The binder covers a surface made of short helices and loops on its target, a WhiB-like iron-sulfur binding domain containing protein from an uncultured Caudovirales phage. On this surface, aspartates and glutamates lie among valine, leucine, isoleucine and methionine side chains. The binder is a 66-residue minibinder that meets it mainly with its second and third helices.

The target sequence: MTLRQIERKYIELQEAIRNNDGVQCAELPSVFFPNDEPDPESRQVMVDVAKQICNDCPVKLRCFDYALSAGMHGIWGGTTYEERQKLKASS

The starting binder: SREEREILREFREIRREVRRRFRSGEISSRSFQIFLLELRLGMEELAEGNLKKARAYIRVMRKNLQ

The two are predicted to dock like this:
Amino acid sequence: MTLRQIERKYIELQEAIRNNDGVQCAELPSVFFPNDEPDPESRQVMVDVAKQICNDCPVKLRCFDYALSAGMHGIWGGTTYEERQKLKASS
Amino acid sequence: SREEREILREFREIRREVRRRFRSGEISSRSFQIFLLELRLGMEELAEGNLKKARAYIRVMRKNLQ
Repeated sequence: MTLRQIERKYIELQEAIRNNDGVQCAELPSVFFPNDEPDPESRQVMVDVAKQICNDCPVKLRCFDYALSAGMHGIWGGTTYEERQKLKASS
Repeated sequence: SREEREILREFREIRREVRRRFRSGEISSRSFQIFLLELRLGMEELAEGNLKKARAYIRVMRKNLQ
């Protein structure tokens, strides 16, 4: 996938966010980056909370698609970095 | 148990602080709803006897309140 194609997905995601009056995750972004947390129990809490927030997010699928293509760290579209790496490996 | 009562007291302290910050405008309605979700999920862990995970919810919330 080219950088141009990835940039297109980013633009489309940002437009979808704008059309939905923003996203919940912008308010407390730290829970979406569990690998920055050294405590394993706190990392799992962050994953659980972030997935609940993403489950109701109107841009979930576009968010996931962008992060998969762009190799983003953190939780995007209800998926962890590790989950997206596994998806890439199986394809 | 004594530990369960202590954890419940900490959840109540956090809930009180989150409500105060929302009433004063220090946190947005969206942030308030996230804290309420964290409180609900954390109290569910406490009710199930998962004390390590309940404490982890407290740590995550307190870090986000700093």

All structures and changes in binding described here come from computation, not from measurement. Each variant is made from the best design so far, the incumbent, and is compared with it.

The binder's Ser24, in the first helix, has no steady contact with the target. Would changing Ser24 to Ala disrupt binding? No, predicted binding looks undisturbed. Alanine makes no steady contact either, so the lost hydroxyl probably matters little to the interface. The starting design remains the incumbent.

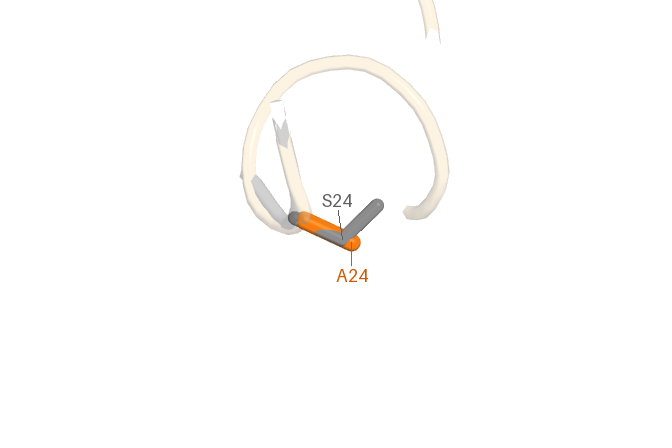
Ser24 to Ala, with the old side chain in gray and the new one in orange; target residues, blue in the close-ups, are too distant to be drawn here. The close-ups each come from a single predicted structure, whose polar contacts are dashed; some don't hold up in repeat predictions, and the text doesn't count them.

Ala56, in the binder's third helix, rests against the target's Glu41. Does Ala56 to His make this binder stickier? No, it is predicted to be far less sticky. The variant has no reliable modelled position on the target, so its contacts cannot be read. A likely reason is that an imidazole ring needs more room than the methyl group it replaces.

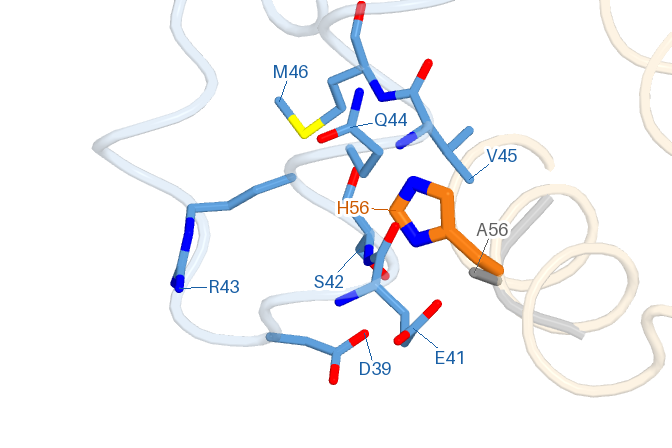
Ala56 to His, laid onto the incumbent's pose, with target residues including Glu41, Ser42 and Val45.

In the binder's second helix, Glu38 lies against the target's Val49. If Glu38 to Arg were made, would you call the result a stronger or weaker binder? Neither; the prediction is comparable to before, and the substitution is not kept. Arginine still touches Val49. Elsewhere, the binder's Arg30 loses its backbone hydrogen bond to the target's Gln24, Val60 leaves the target's Met46, and Asn64 loses its hydrogen bond to the target's Ser30. That a charge reversal is tolerated suggests that the contact relies on the side chain's carbon stem.

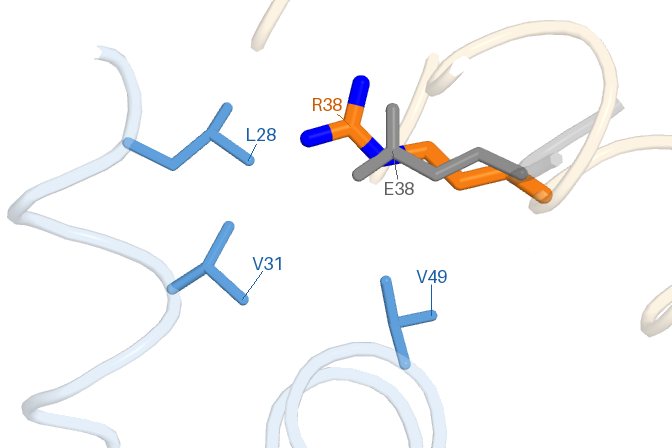
Glu38 to Arg, beside the target's Leu28, Val31 and Val49.

The binder's Val60, in the third helix, nestles among the target's Ser42, Val45 and Met46. Would Val60 to Pro disrupt binding? Yes, predicted binding is severely disrupted, and no trustworthy arrangement of the complex emerges. Proline lacks the backbone amide hydrogen that a helix uses for hydrogen bonding, so it probably distorts this helix just where it meets the target.

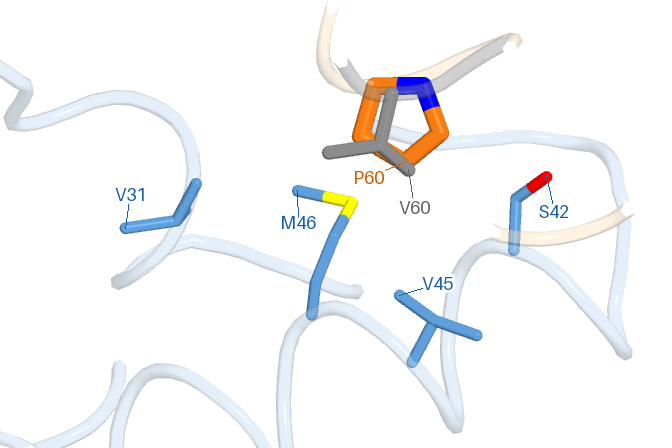
Val60 to Pro, with the target's Val31, Ser42, Val45 and Met46.

Leu41, in the binder's second helix, only grazes the target's Val49 and Gln52. Does Leu41 to Tyr make the binder stickier? No, it is computed to be less sticky, and its placement on the target becomes uncertain. The rigid ring or its polar hydroxyl may suit this spot poorly, but there are no dependable contacts to check that against.

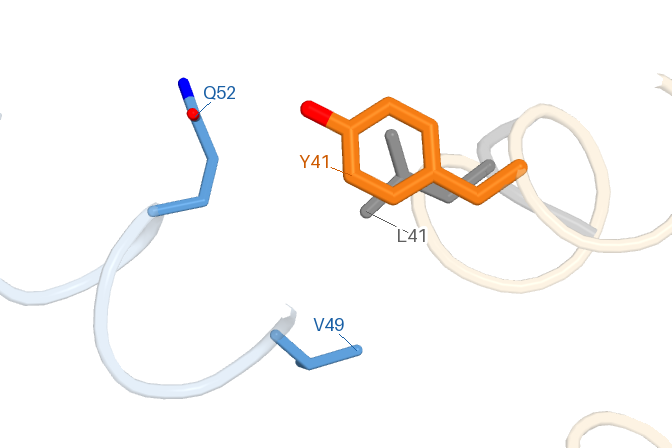
Leu41 to Tyr, near the target's Val49 and Gln52.

Suppose the binder's Glu38, which leans on the target's Val49, is changed to Asp. Would you expect a stronger or weaker binder? Much weaker, by prediction, with no well-defined bound position. Aspartate keeps the charge but is one methylene shorter. Since the long arginine is tolerated, the likely trouble is a shorter carbon stem that holds the charge close to a nonpolar surface, perhaps compounded by aspartate's poor fit in helices.

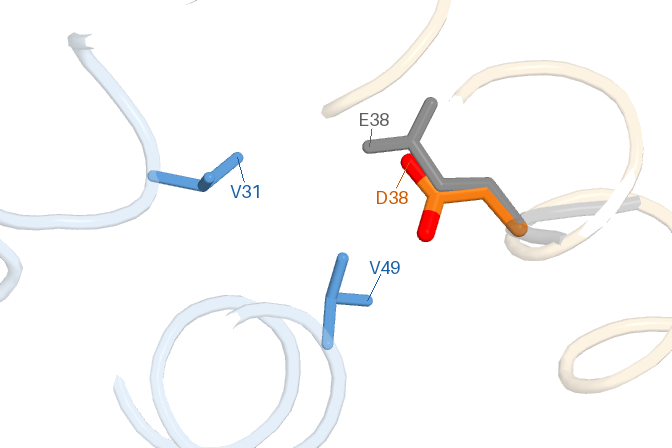
Glu38 to Asp, laid onto the incumbent's pose, with the target's Val31 and Val49.

Would changing the binder's Leu41 to Trp, where leucine brushes the target's Val49 and Gln52, disrupt binding? No, modelled binding looks undisturbed. Tryptophan lies against the target's Asp48, Val49 and Gln52. The binder's Arg59 gains a hydrogen bond to the target's Ser42, while its Arg30 loses the backbone hydrogen bond to the target's Gln24. Size alone therefore seems not to explain the tyrosine result. The added contact brings no clear advantage, and leucine stays.

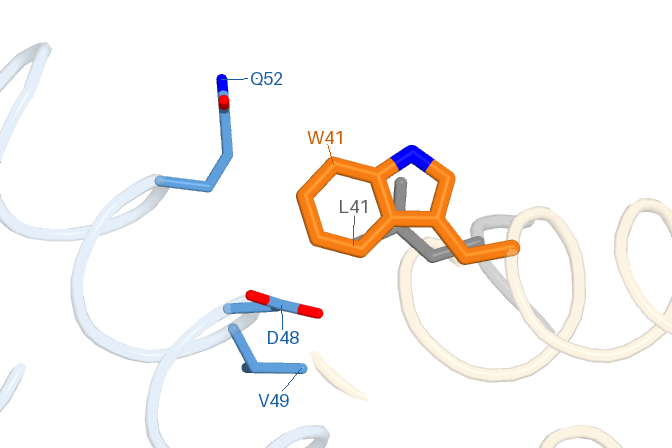
Leu41 to Trp, with the target's Asp48, Val49 and Gln52.

Ile58, in the binder's third helix, makes no lasting contact with the target. Does Ile58 to Val make the binder stickier? Yes, it is predicted to be stickier, and this variant becomes the incumbent. Valine makes no lasting contact either, although the binder's Ile34 now reaches the target's Glu27. Removing one carbon may alter how the binder's helices settle together, but the contacts do not establish a cause.

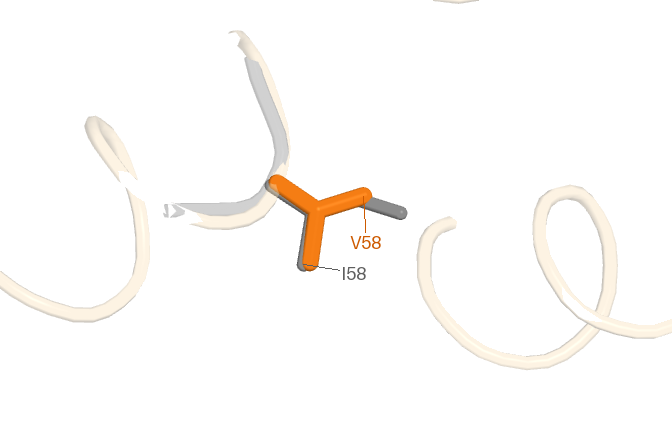
Ile58 to Val, with no target residue near enough to be drawn.

Arg30, early in the binder's second helix, hydrogen bonds to the backbone of the target's Asp21. It also lies along the target's Gly22, Gln24 and Glu27 and makes a backbone hydrogen bond to Gln24. With Arg30 to Trp, would you call the binder stronger or weaker? Weaker, in the prediction. Tryptophan adds contact with the target's Val23 and keeps the rest, except for the bond to Asp21. The binder's Ser31 gains a hydrogen bond to Glu27, but its Ile34 parts from Glu27 and its Tyr57 from the target's Val49. In this design, the ring may fit only at the expense of packing elsewhere.

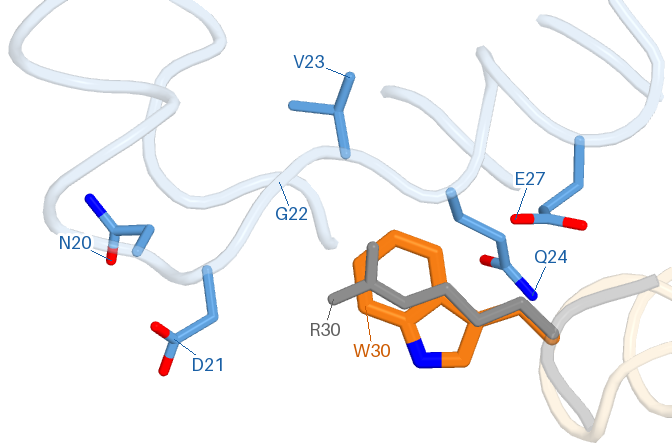
Arg30 to Trp, beside the target's Asn20 through Gln24 and Glu27.

The binder's Lys53, in the third helix, touches the target's Val45 and forms a salt bridge with its Asp48. Would Lys53 to Arg disrupt binding? No, computed binding is about the same. Arginine only skims the target's Glu41 and Val45, and the salt bridge is gone, which suggests that this charge pair is not essential. The incumbent keeps its lysine.

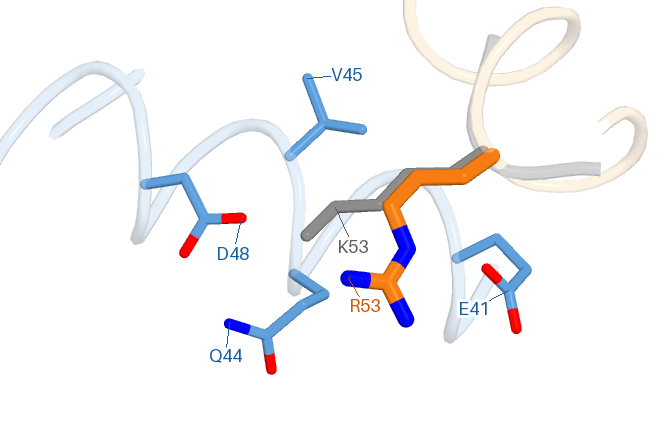
Lys53 to Arg, with the target's Glu41, Gln44, Val45 and Asp48.

Its neighbour in the binder, Lys52, makes only glancing contact with the target's Glu41 in the incumbent. Does Lys52 to Met make the binder stickier? No, the prediction is for a less sticky binder. Methionine does settle against Glu41, but it carries no charge. A positive side chain near this acidic part of the target is probably worth more than the added packing.

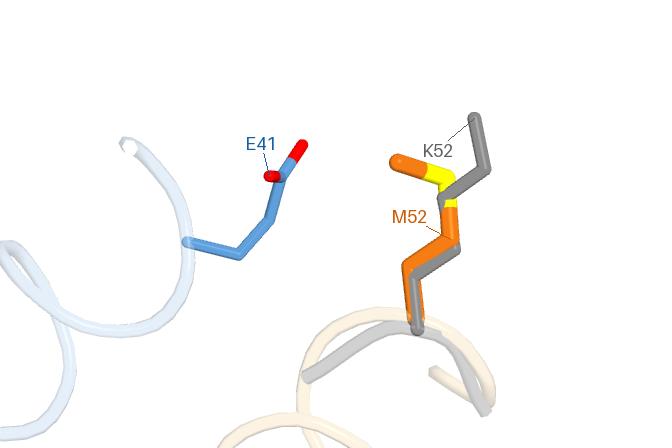
Lys52 to Met, next to the target's Glu41.

Tyr57, in the binder's third helix, covers the target's Val45 and Val49. If Tyr57 to Glu were made, would the binder be stronger or weaker? Far weaker, as modelled, and it can no longer be placed on the target with confidence. The substitution probably costs twice: it takes an aromatic ring off two nonpolar side chains, and it brings a negative charge near the target's Asp48.

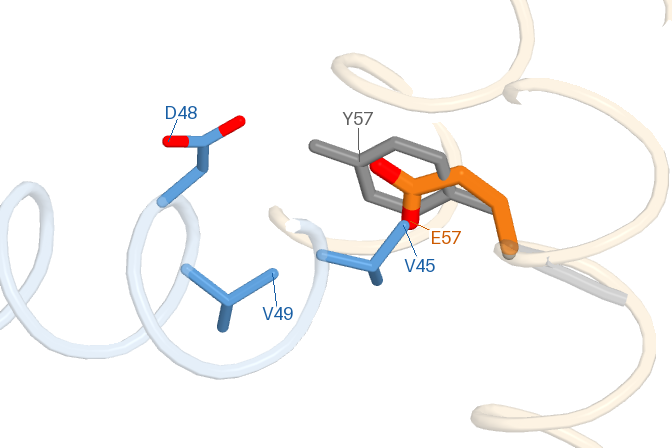
Tyr57 to Glu, with the target's Val45, Asp48 and Val49.

Would changing the binder's Ala56 to Val, where alanine meets the target's Glu41, disrupt binding? Yes, the predicted disruption is large, and no dependable bound structure is found. Valine is nonpolar and only modestly bigger, yet it fares much as histidine does. Together the two variants suggest that the helix approaches the target too closely here for much more than a methyl group.

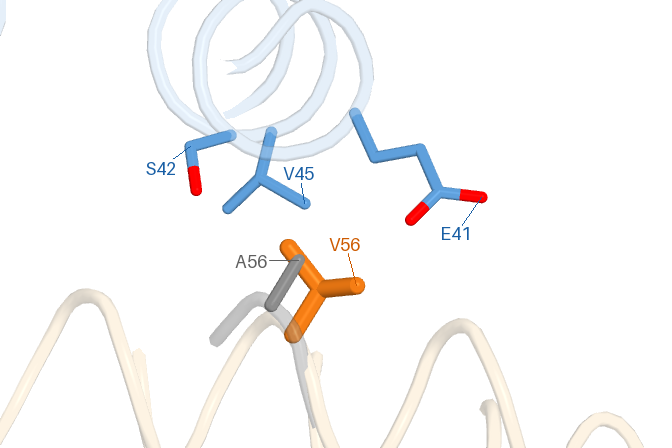
Ala56 to Val, among the target's Glu41, Ser42 and Val45.

The binder's Glu38 still sits against the target's Val49. Does Glu38 to Met make the binder stickier? Yes, it is predicted to be far stickier, and Met38 joins Val58 in a new incumbent. Methionine touches the same Val49, and the only change elsewhere is that the binder's Ile34 leaves the target's Glu27. The gain thus seems to lie in the nature of the contact. Glutamate and arginine offer length with a charge, and aspartate a charge with less length, whereas methionine offers a long, uncharged side chain to a hydrophobic patch.

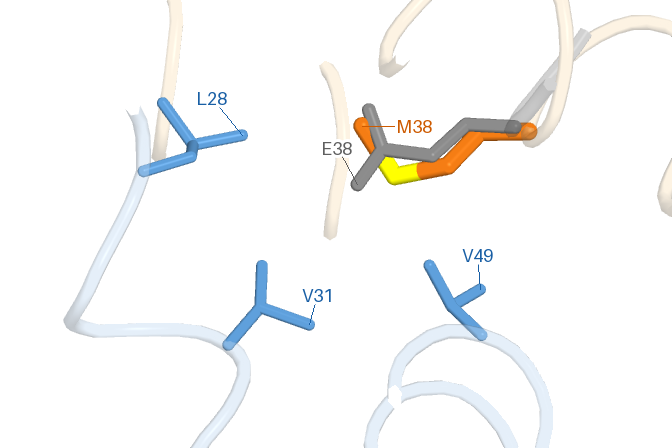
Glu38 to Met, with the target's Leu28, Val31 and Val49.

Near the end of the third helix, the binder's Lys63 forms a salt bridge with the target's Glu37. Would you call the result of Lys63 to Arg a stronger or weaker binder? Neither; its predicted binding is comparable. Arginine forms the same salt bridge, so either positive side chain appears to serve. The incumbent is unchanged.

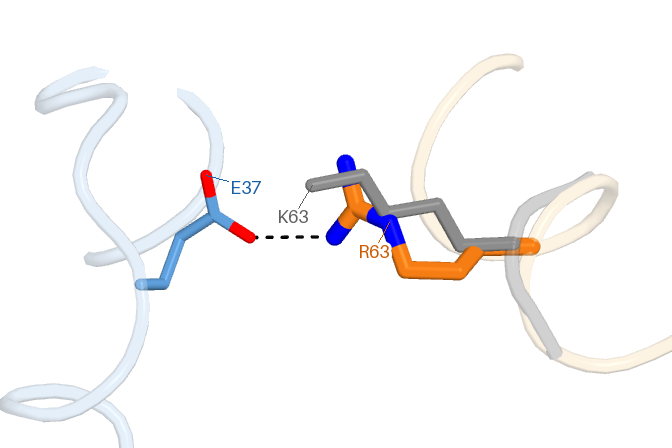
Lys63 to Arg, beside the target's Glu37.

In the incumbent, the binder's Arg30 hydrogen bonds to the backbone of the target's Asp21, touches its Gln24 and Glu27, and makes a backbone hydrogen bond to Gln24. Would Arg30 to Lys disrupt binding? No, binding is expected to hold steady. Lysine reproduces all of these contacts, though the binder's Leu41 slips off the target's Val49. One long, positive hydrogen bond donor apparently stands in for another, and the substitution is not carried forward.

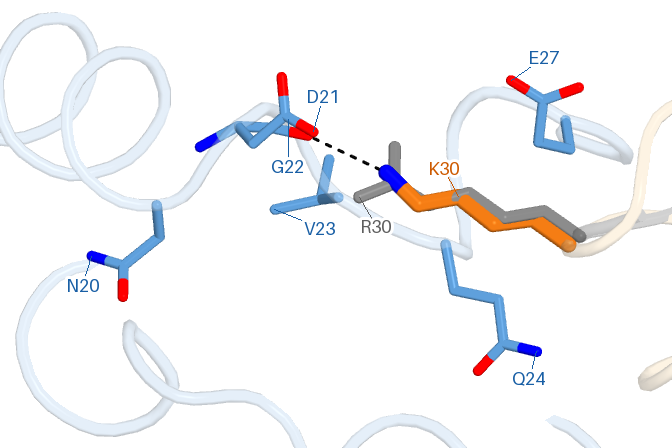
Arg30 to Lys, with target residues including Asp21, Gln24 and Glu27.

Arg59, in the binder's third helix, has a salt bridge with the target's Asp39 and a hydrogen bond to its Ser42. Does Arg59 to Lys make the binder stickier? No, it is computed to be about equally sticky, so arginine stays. Lysine keeps the salt bridge and loses the hydrogen bond. Meanwhile the binder's Lys52 closes onto the target's Glu41, and its Leu41 loses touch with the target's Val49. The charge pair probably matters more here than the bond to Ser42.

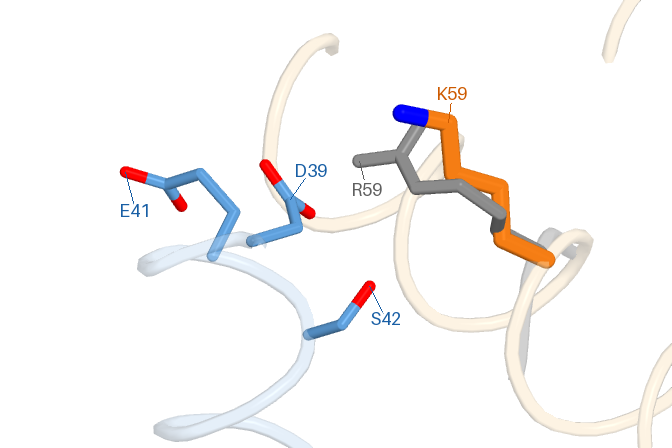
Arg59 to Lys, with the target's Asp39, Glu41 and Ser42.

The binder's Arg30 contacts the target's Asp21, Gln24 and Glu27. If Arg30 to Trp were made in the present incumbent, would you call the result stronger or weaker? Stronger, by prediction, and it becomes the incumbent. As before, tryptophan gives up the bond to Asp21, spreads over the target's Gly22, Val23, Gln24 and Glu27, and keeps the backbone hydrogen bond to Gln24. This time no contact is lost elsewhere. The two tryptophan variants differ only at binder position 38, so Met38 may steady the interface enough for the ring's broad contact to pay off. The same substitution can have opposite effects in closely related designs.

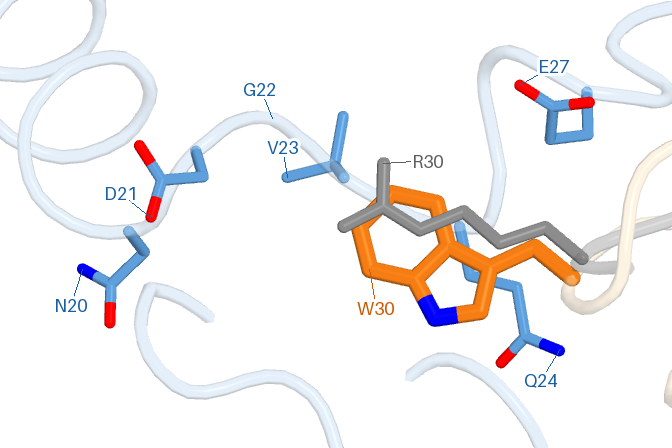
Arg30 to Trp, with target residues including Gly22, Val23, Gln24 and Glu27.

Ile34, in the binder's second helix, fits against the target's Gln24, Leu28 and Ile53. Would Ile34 to Val disrupt binding? Yes, predicted binding weakens. Valine keeps Leu28 and Ile53 but no longer reaches Gln24. The binder's Trp30 shifts from the target's Gly22 and Val23 to its Cys25 and Leu28 and loses the backbone hydrogen bond to Gln24, while the binder's Ser31 gains a hydrogen bond to the target's Glu27. Isoleucine's extra carbon probably both fills space and helps hold the nearby tryptophan in place.

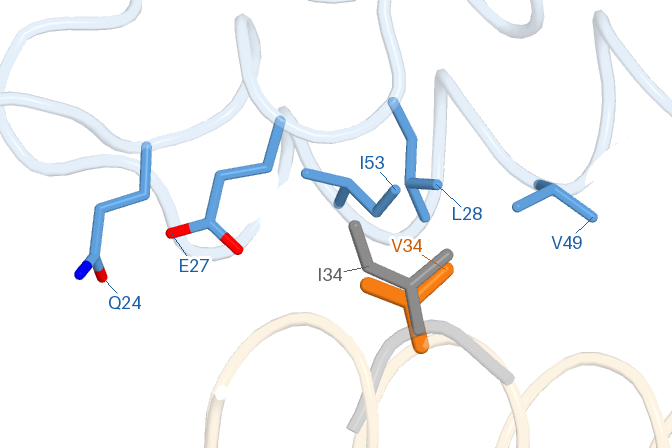
Ile34 to Val, with the target's Gln24, Glu27, Leu28, Val49 and Ile53.

The best design overall carries Ile58 to Val, Glu38 to Met and Arg30 to Trp. It is predicted to bind far better than the starting design, and its interface is modelled with confidence.

Its sequence: SREEREILREFREIRREVRRRFRSGEISSWSFQIFLLMLRLGMEELAEGNLKKARAYVRVMRKNLQ

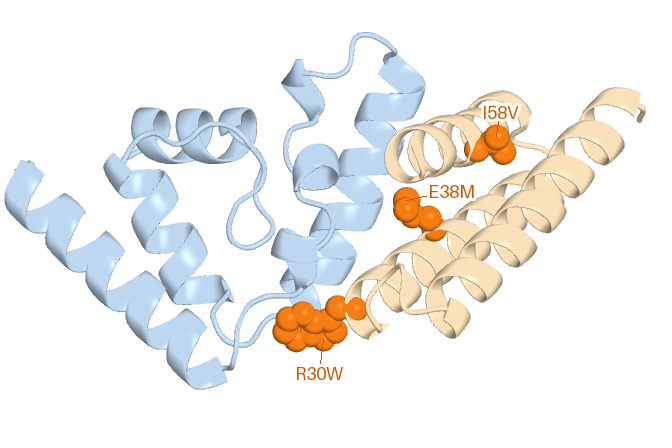
The whole final complex, with the target in pale blue, the binder in pale orange, and the substituted side chains Trp30, Met38 and Val58 as orange spheres.

Against this target, the predictions favor a nonpolar centre to the interface. The binder's Met38 and Tyr57 cover the target's Val49, its Tyr57 and Val60 cover the target's Val45, and its Ile34 meets the target's Leu28 and Ile53. Of the side chains tried, position 38 does best with long, uncharged methionine, position 34 with isoleucine and position 56 with small alanine. Tryptophan at position 30 is favored with Met38 present but not with Glu38, and valine at position 58 helps without any steady contact of its own.

Around that centre, the predictions favor keeping positive side chains opposite the target's acidic ones, with binder Lys52 near Glu41, Arg59 near Asp39 and Lys63 near Glu37. Lysine and arginine do about equally well at binder positions 53, 59 and 63. The changes they disfavor are added bulk at 56, proline at 60, glutamate in place of the ring at 57, aspartate at 38, tyrosine at 41, a shorter side chain at 34, and trading the charge at 52 for methionine.